Student: The target is a type II toxin-antitoxin system PemK/MazF family toxin from Actinomycetes.

Target sequence: MIRGEIWTYQGLARIRTVLVVSADELNAAGLPMTLEITDVRPTGARAMLAVPAPGHGHILIRPVDKADPERFLNPVDHATDDTMDAVGMALRSALDL

Starting minibinder: SRSDRIQRRLEGMSLEDIIYYMREHPGEFDVALEALLEKAEKSGNAELVALALALQADEVPFSPEGRQALLEAAAQ

A model of the two together, with the target as the first chain:
């Protein structure tokens, strides 16, 4: 997987759609990090930053977790450069950088 | 959106019925789980909120044992 790729991913509870946000050096080392894409936006006190992913819903800006490389199922798309820029800005904001 | 329509339908359902819906409609897991979280939060059901958050974060599987724990918490 490569940064900006969108994959289906075998989670513990369900199949998820994920965006690869990790640098290619980490991906090549087997240490991918992902954010979830969903058409369901958390509400109330669980409000999180969300970035539109056209054609896929919303990318949820929350703590990135190491993803298991063996759980990546199918590549389904690439995020645009504009989408990746927006994700980068949202992650910097969430980390107060 | 399709998720908005499903969300509105689920708003009228009990906590228990939403949990059964999640089992019967795996393609709608995330929207049903968000509906469960909203209803649990509004009713002040802290145990159910904690269990549902762990599922949303992909920390635990959606197992028969996990469903039973959700149902028991919902019965509070």
């Amino acid at each position: 997987m490569i940064r900006g790729e969108i994959w289906t991913y075998q989670g513990l509870a369900r199949i998820r759609t994920v965006l690869v946000v990790s640098a290619d050096e980490l991906n090549a080392a087997g240490l991918p990090m992902t954010l979830e894409i969903t058409d369901v936006r958390p509400t109330g006190a669980r409000a999180m930053l969300a970035v539109p992913a056209p054609g896929h819903g919303h990318i949820l800006i929350r703590p990135v977790d190491k993803a298991d490389p063996e759980r990546f199922l199918n590549p389904v798309d690439h995020a645009t450069d504009d989408t990746m820029d927006a994700v980068g800005m949202a992650l910097r904001s969430a980390l107060d950088l | 959106s399709r998720s908005d329509r499903i969300q509105r339908r689920l708003e009228g359902m009990s906590l228990e019925d939403i949990i059964y819906y999640m089992r019967e409609h795996p393609g709608e897991f995330d929207v049903a789980l968000e509906a469960l979280l909203e209803k649990a939060e509004k009713s002040g059901n802290a145990e159910l909120v904690a269990l549902a958050l762990a599922l949303q974060a992909d920390e635990v599987p959606f197992s028969p044992e996990g469903r039973q724990a959700l149902l028991e918490a919902a019965a509070q």

Tutor: All structures and binding outcomes here are computed predictions, not measurements.

Student: How does the binder swap D30→F stack up against the starting design?

Tutor: Behind it in predicted binding. D30, on helix 3, forms a salt bridge with target R14, close to the target's acidic E36. Phenylalanine only rests against R14, and contacts with target L12, A13 and D39 disappear. A bulky nonpolar ring may suit this charged patch poorly.

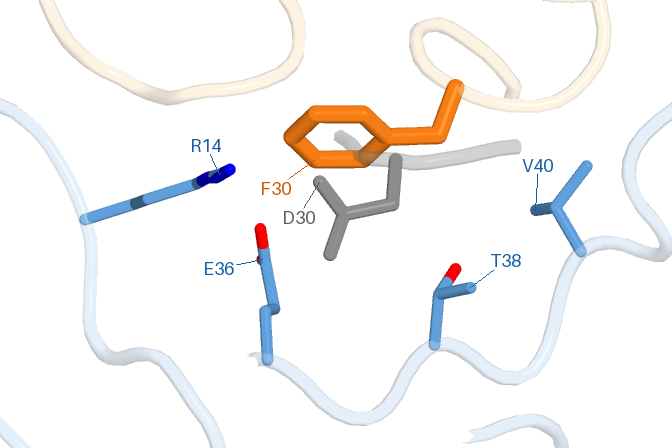
D30→F, with the old side chain gray, the new one orange, and target R14, E36, T38 and V40 blue. In every panel, a dashed line is a polar contact in that particular model; some don't hold up in repeat predictions, and the text doesn't count them.

Student: Is the design with E41→Q, D58→W and E59→I a better binder?

Tutor: No, it is predicted to be far poorer, with no reliable placement. Binder E41 pairs with target R46, while loop residue D58 pairs with target R14 and R16 and hydrogen-bonds to the backbone of L12 and A13. Losing those acids plausibly costs more than losing the binder's peripheral E59.

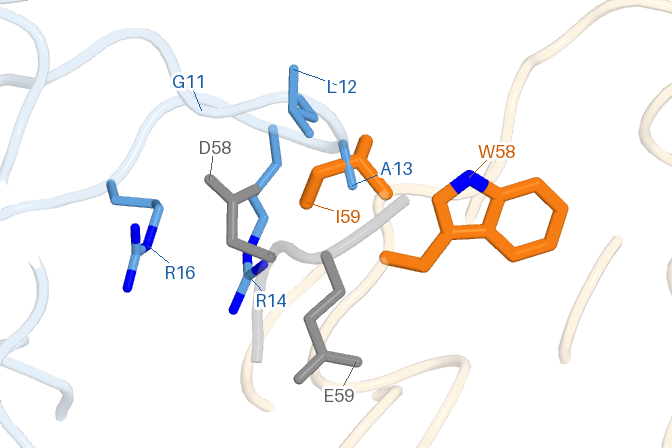
D58→W and E59→I overlaid on the earlier pose, beside target L12, A13, R14 and R16.

Student: Is S3→R with R23→L, F29→Y and P61→F worth synthesizing for tighter binding?

Tutor: No, it is expected to bind worse. Originally, binder S3 hydrogen-bonds to target D39, F29 and P61 lie against the target's L12–R14 loop, and binder R23 makes no lasting contact. The new arrangement is uncertain, leaving the cause unresolved.

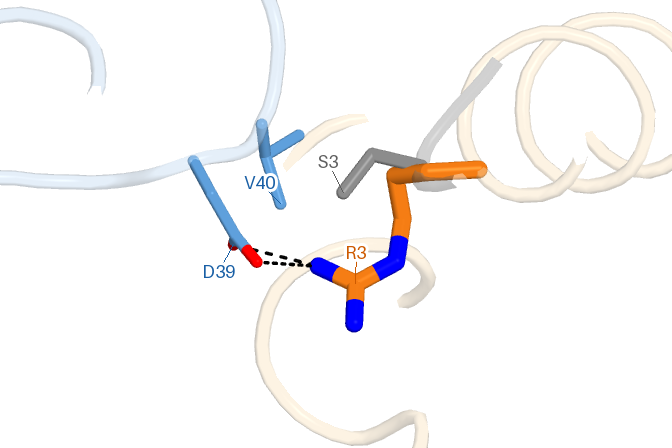
S3→R beside target D39 and V40.

Student: Does D30→E improve, impair or maintain binding?

Tutor: It likely maintains predicted binding. The longer acid keeps the salt bridge to target R14 and reaches T38 with a hydrogen bond, but remains near the like charge of E36. Binder P61 also loses its contact with target L12.

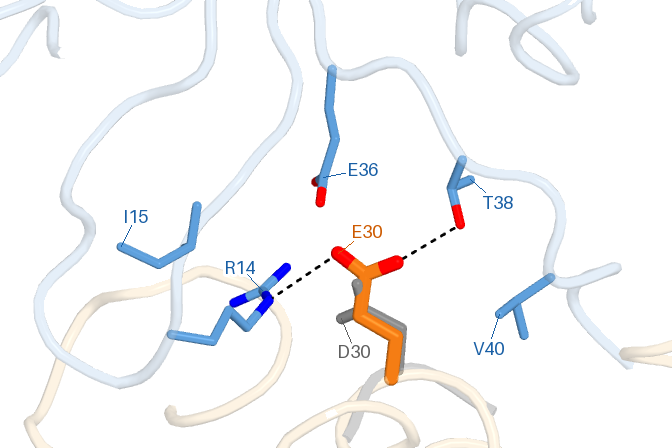
D30→E among target R14, E36 and T38.

Student: How does S3→R with E34→D, L53→V and P61→G compare?

Tutor: It is predicted to trail the start. E34, on binder helix 3, hydrogen-bonds to target T43 and pairs with R46; the shorter aspartate only touches V40. Binder R3 still engages target D39, G61 only grazes the target, and position 53 hardly participates. Lost reach at 34 is a plausible cause, though not isolated.

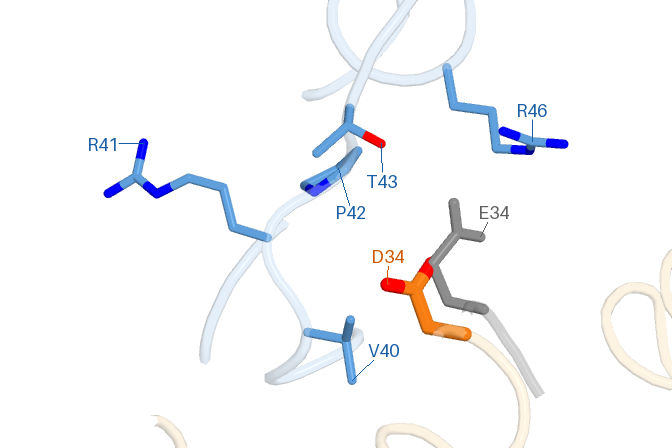
E34→D beside target V40, P42, T43 and R46.

Student: Does P61→Y make a better binder?

Tutor: No, the predictions put them on par. In this binder loop, proline touches target L12, and tyrosine covers A13 too. Backbone hydrogen bonds appear elsewhere, but binder S3 loses its bond to target D39, so gains and losses may cancel.

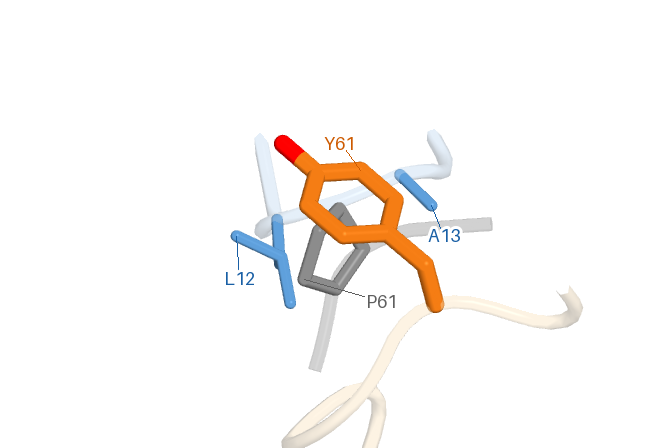
P61→Y beside target L12 and A13.

Student: Would S3→W, E34→D, E41→R and Q56→W together be worth making?

Tutor: No, modelled binding is far worse, with no dependable pose. Of the two binder acids pairing with target R46, one shortens and the other turns positive, which could repel it. Tryptophans also replace residues that hydrogen-bond to target D39 and R14, so blame may be shared.

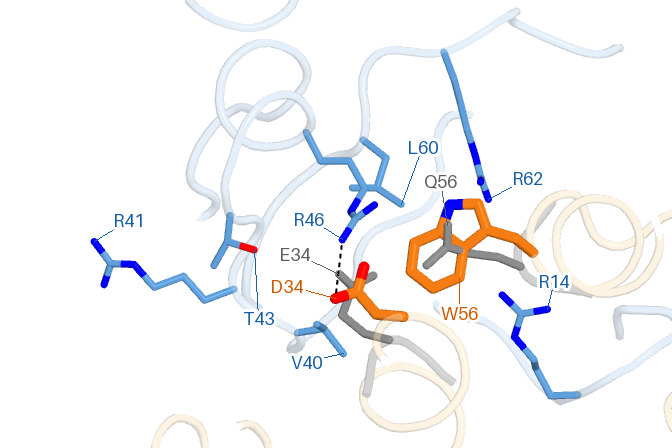
E34→D and Q56→W with target R14, T43, R46 and R62.

Student: What is your estimate for S3→T?

Tutor: It improves predicted binding and becomes the current lead. On helix 1, threonine keeps serine's hydrogen bond to target D39 and adds packing against D39 and V40. Its extra methyl group probably supplies a snugger fit while preserving the hydroxyl.

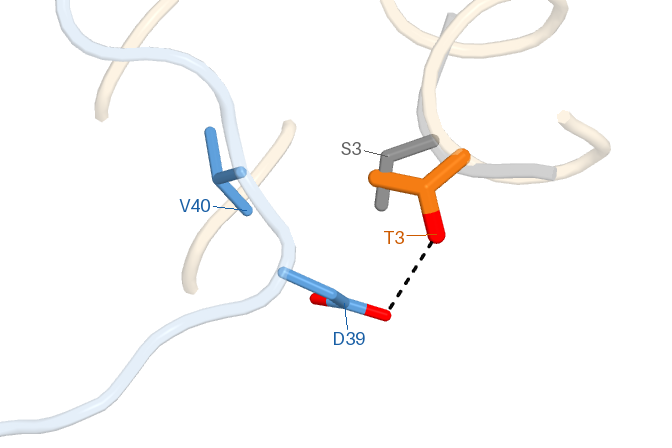
S3→T beside target D39 and V40.

Student: Where does D30→Y with E38→N, L55→W and Q56→G stand against the current lead?

Tutor: Far behind in the predictions, and its placement is unclear. In the lead, binder D30 pairs with target R14, which L55 and Q56 on helix 4 also hold through backbone hydrogen bonds; binder E38 touches target T43. Large rings and a flexible glycine might disrupt the site around R14.

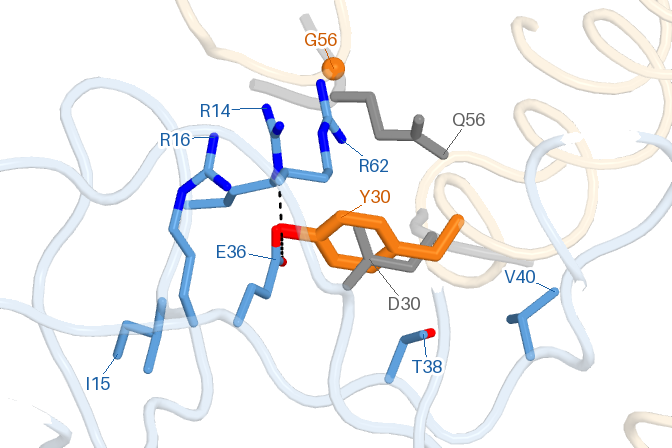
D30→Y and Q56→G with target R14, R16, E36 and R62.

Student: Is the E38→Q design a better binder?

Tutor: No, computed binding is about equal. Both side chains lean on target T43 from helix 3, suggesting that this contact doesn't need a charge.

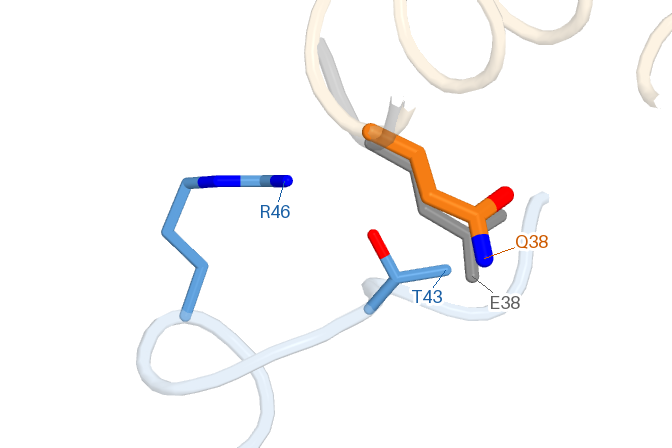
E38→Q near target T43 and R46.

Student: Is D30→L with V31→I and E34→V worth synthesizing?

Tutor: No, it is predicted to bind far worse. Binder L30 and V34 still touch the target, but the salt bridges to its R14 and R46 and the hydrogen bonds to T43 vanish. Binder I31 only brushes target V40, where valine sat closely. Greasy contact apparently cannot replace this polar network as a whole.

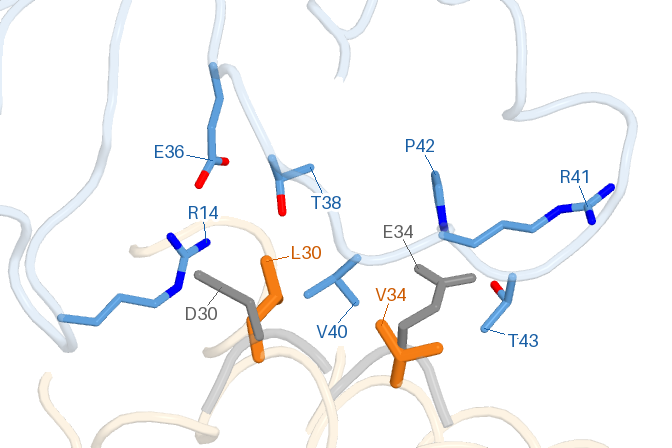
E34→V and D30→L with target R14, V40 and T43.

Student: Do D4→S, F29→M and F62→Y together improve, impair or maintain binding?

Tutor: They improve it in the model, and all join the current lead. Binder position 4 loses a salt bridge to target R41, while positions 29 and 62 leave target A13, with methionine staying against R14. Target R16 trades its salt bridge from binder D58 to D30 and gains a backbone hydrogen bond with binder Q56. These mixed changes don't clearly explain the gain.

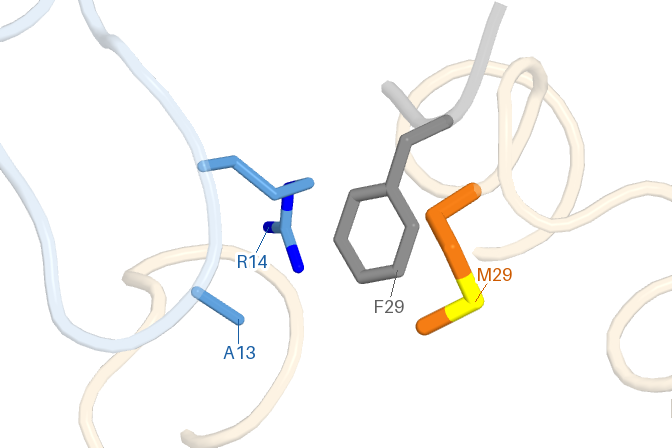
F29→M beside target A13 and R14.

Student: How does I19→V with D30→G, E38→Q and S43→K stack up?

Tutor: Ahead in predicted binding, making it the current lead. Glycine gives up salt bridges to target R14 and R16 but removes an acid near target E36, and binder D58 regains its pairing with R16. Binder Q38 still touches target T43, while binder positions 19 and 43 make no stable contact. Relieved repulsion may help, but no single swap can take credit.

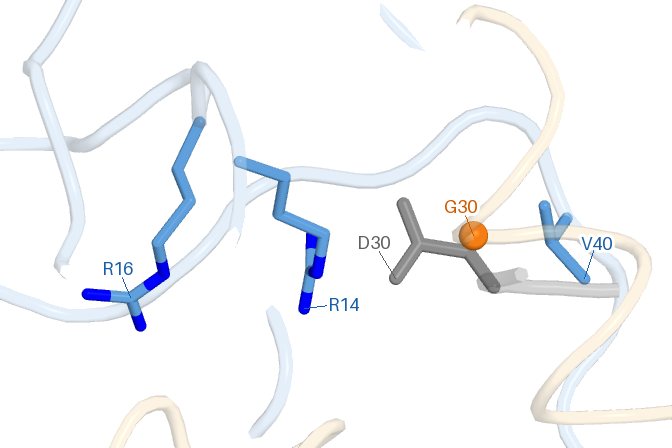
D30→G with target R14, R16 and V40.

Student: Does E41→D give a better binder?

Tutor: No, a far poorer one by prediction, without a trustworthy pose. E41 reaches from binder helix 3 to form a salt bridge with target R46. Aspartate has the same charge but is one carbon shorter, so reach probably matters, perhaps along with glutamate's greater preference for helices.

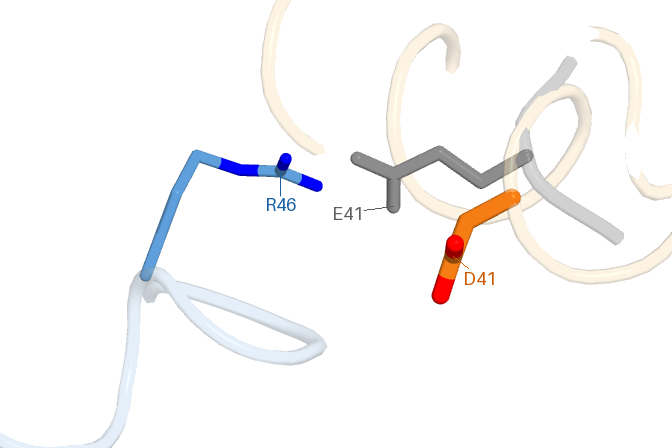
E41→D overlaid on the earlier pose, beside target R46.

Student: Is E34→G worth making for tighter binding?

Tutor: No, expected binding falls steeply, and no clear pose emerges. Binder E34 lies against target V40 and P42, hydrogen-bonds to the side chain and backbone of T43, and pairs with R46. Glycine removes the side chain behind that network and may also loosen the helix.

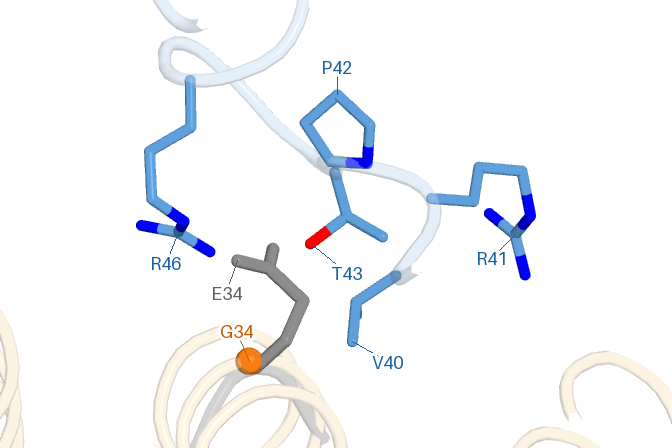
E34→G overlaid on the earlier pose, beside target V40, P42, T43 and R46.

Student: What effect do you expect from Q7→R, E34→D and E59→Y?

Tutor: They are predicted to impair binding greatly, leaving the placement uncertain. Q7, on binder helix 1, touches target R41 and hydrogen-bonds to its backbone, so arginine could bring like charges together. Binder E34 is shortened again, while E59 only skims target L12. Their effects can't be separated.

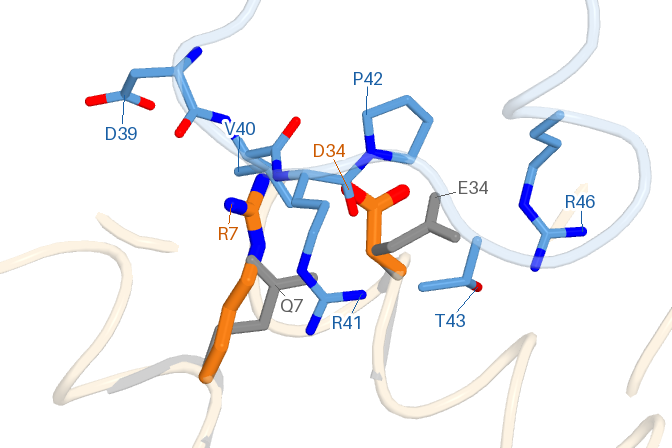
E34→D and Q7→R overlaid on the earlier pose, near target R41, T43 and R46.

Student: How does V31→A with L33→M, L53→F and L55→F compare with the current lead?

Tutor: Far behind in computed binding, with no settled pose. Alanine trims the binder side chain resting on target V40. The three leucines scarcely reach the target, so replacing them might instead disturb how binder helices 3 and 4 fit together.

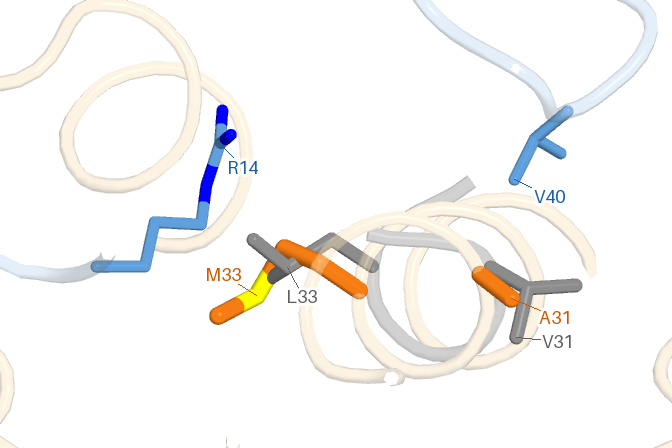
V31→A and L33→M with target R14 and V40.

Student: Which design is best overall?

Tutor: The one carrying S3→T, D4→S, I19→V, F29→M, D30→G, E38→Q, S43→K and F62→Y. Its predicted binding is far better than the start's, and its interface is confidently modelled.

Final sequence: SRTSRIQRRLEGMSLEDIVYYMREHPGEMGVALEALLQKAEKKGNAELVALALALQADEVPYSPEGRQALLEAAAQ

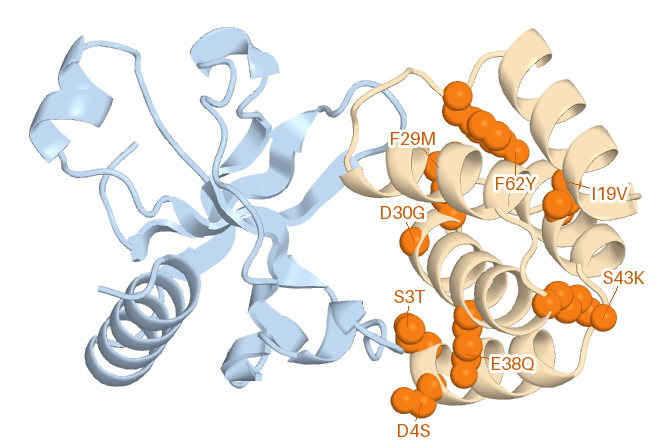
The final complex, with the target pale blue, the binder pale orange, and side chains that differ from the start as orange spheres.

Student: What does this target want from a binder?

Tutor: The predictions favor well-placed acids facing its arginines: glutamates at binder positions 34 and 41 for target R46, with 34 also bonding to T43, and aspartate at 58 for target R16 and the L12–A13 backbone.

Around these, they favor threonine at binder position 3 against target D39 and V40. The best design also sets binder Q7 and E11 against target R41, and binder V31 against target V40. Binder M29 and a backbone hydrogen bond at Q56 engage target R14. Binder position 38 accepts glutamate or glutamine, and 30 need not be acidic.

The predictions argue against shortening either key glutamate or putting a bulky nonpolar residue at 30. Replacing binder D58 or crowding helix 4 with aromatic rings also looks risky, though that evidence comes only from combined swaps.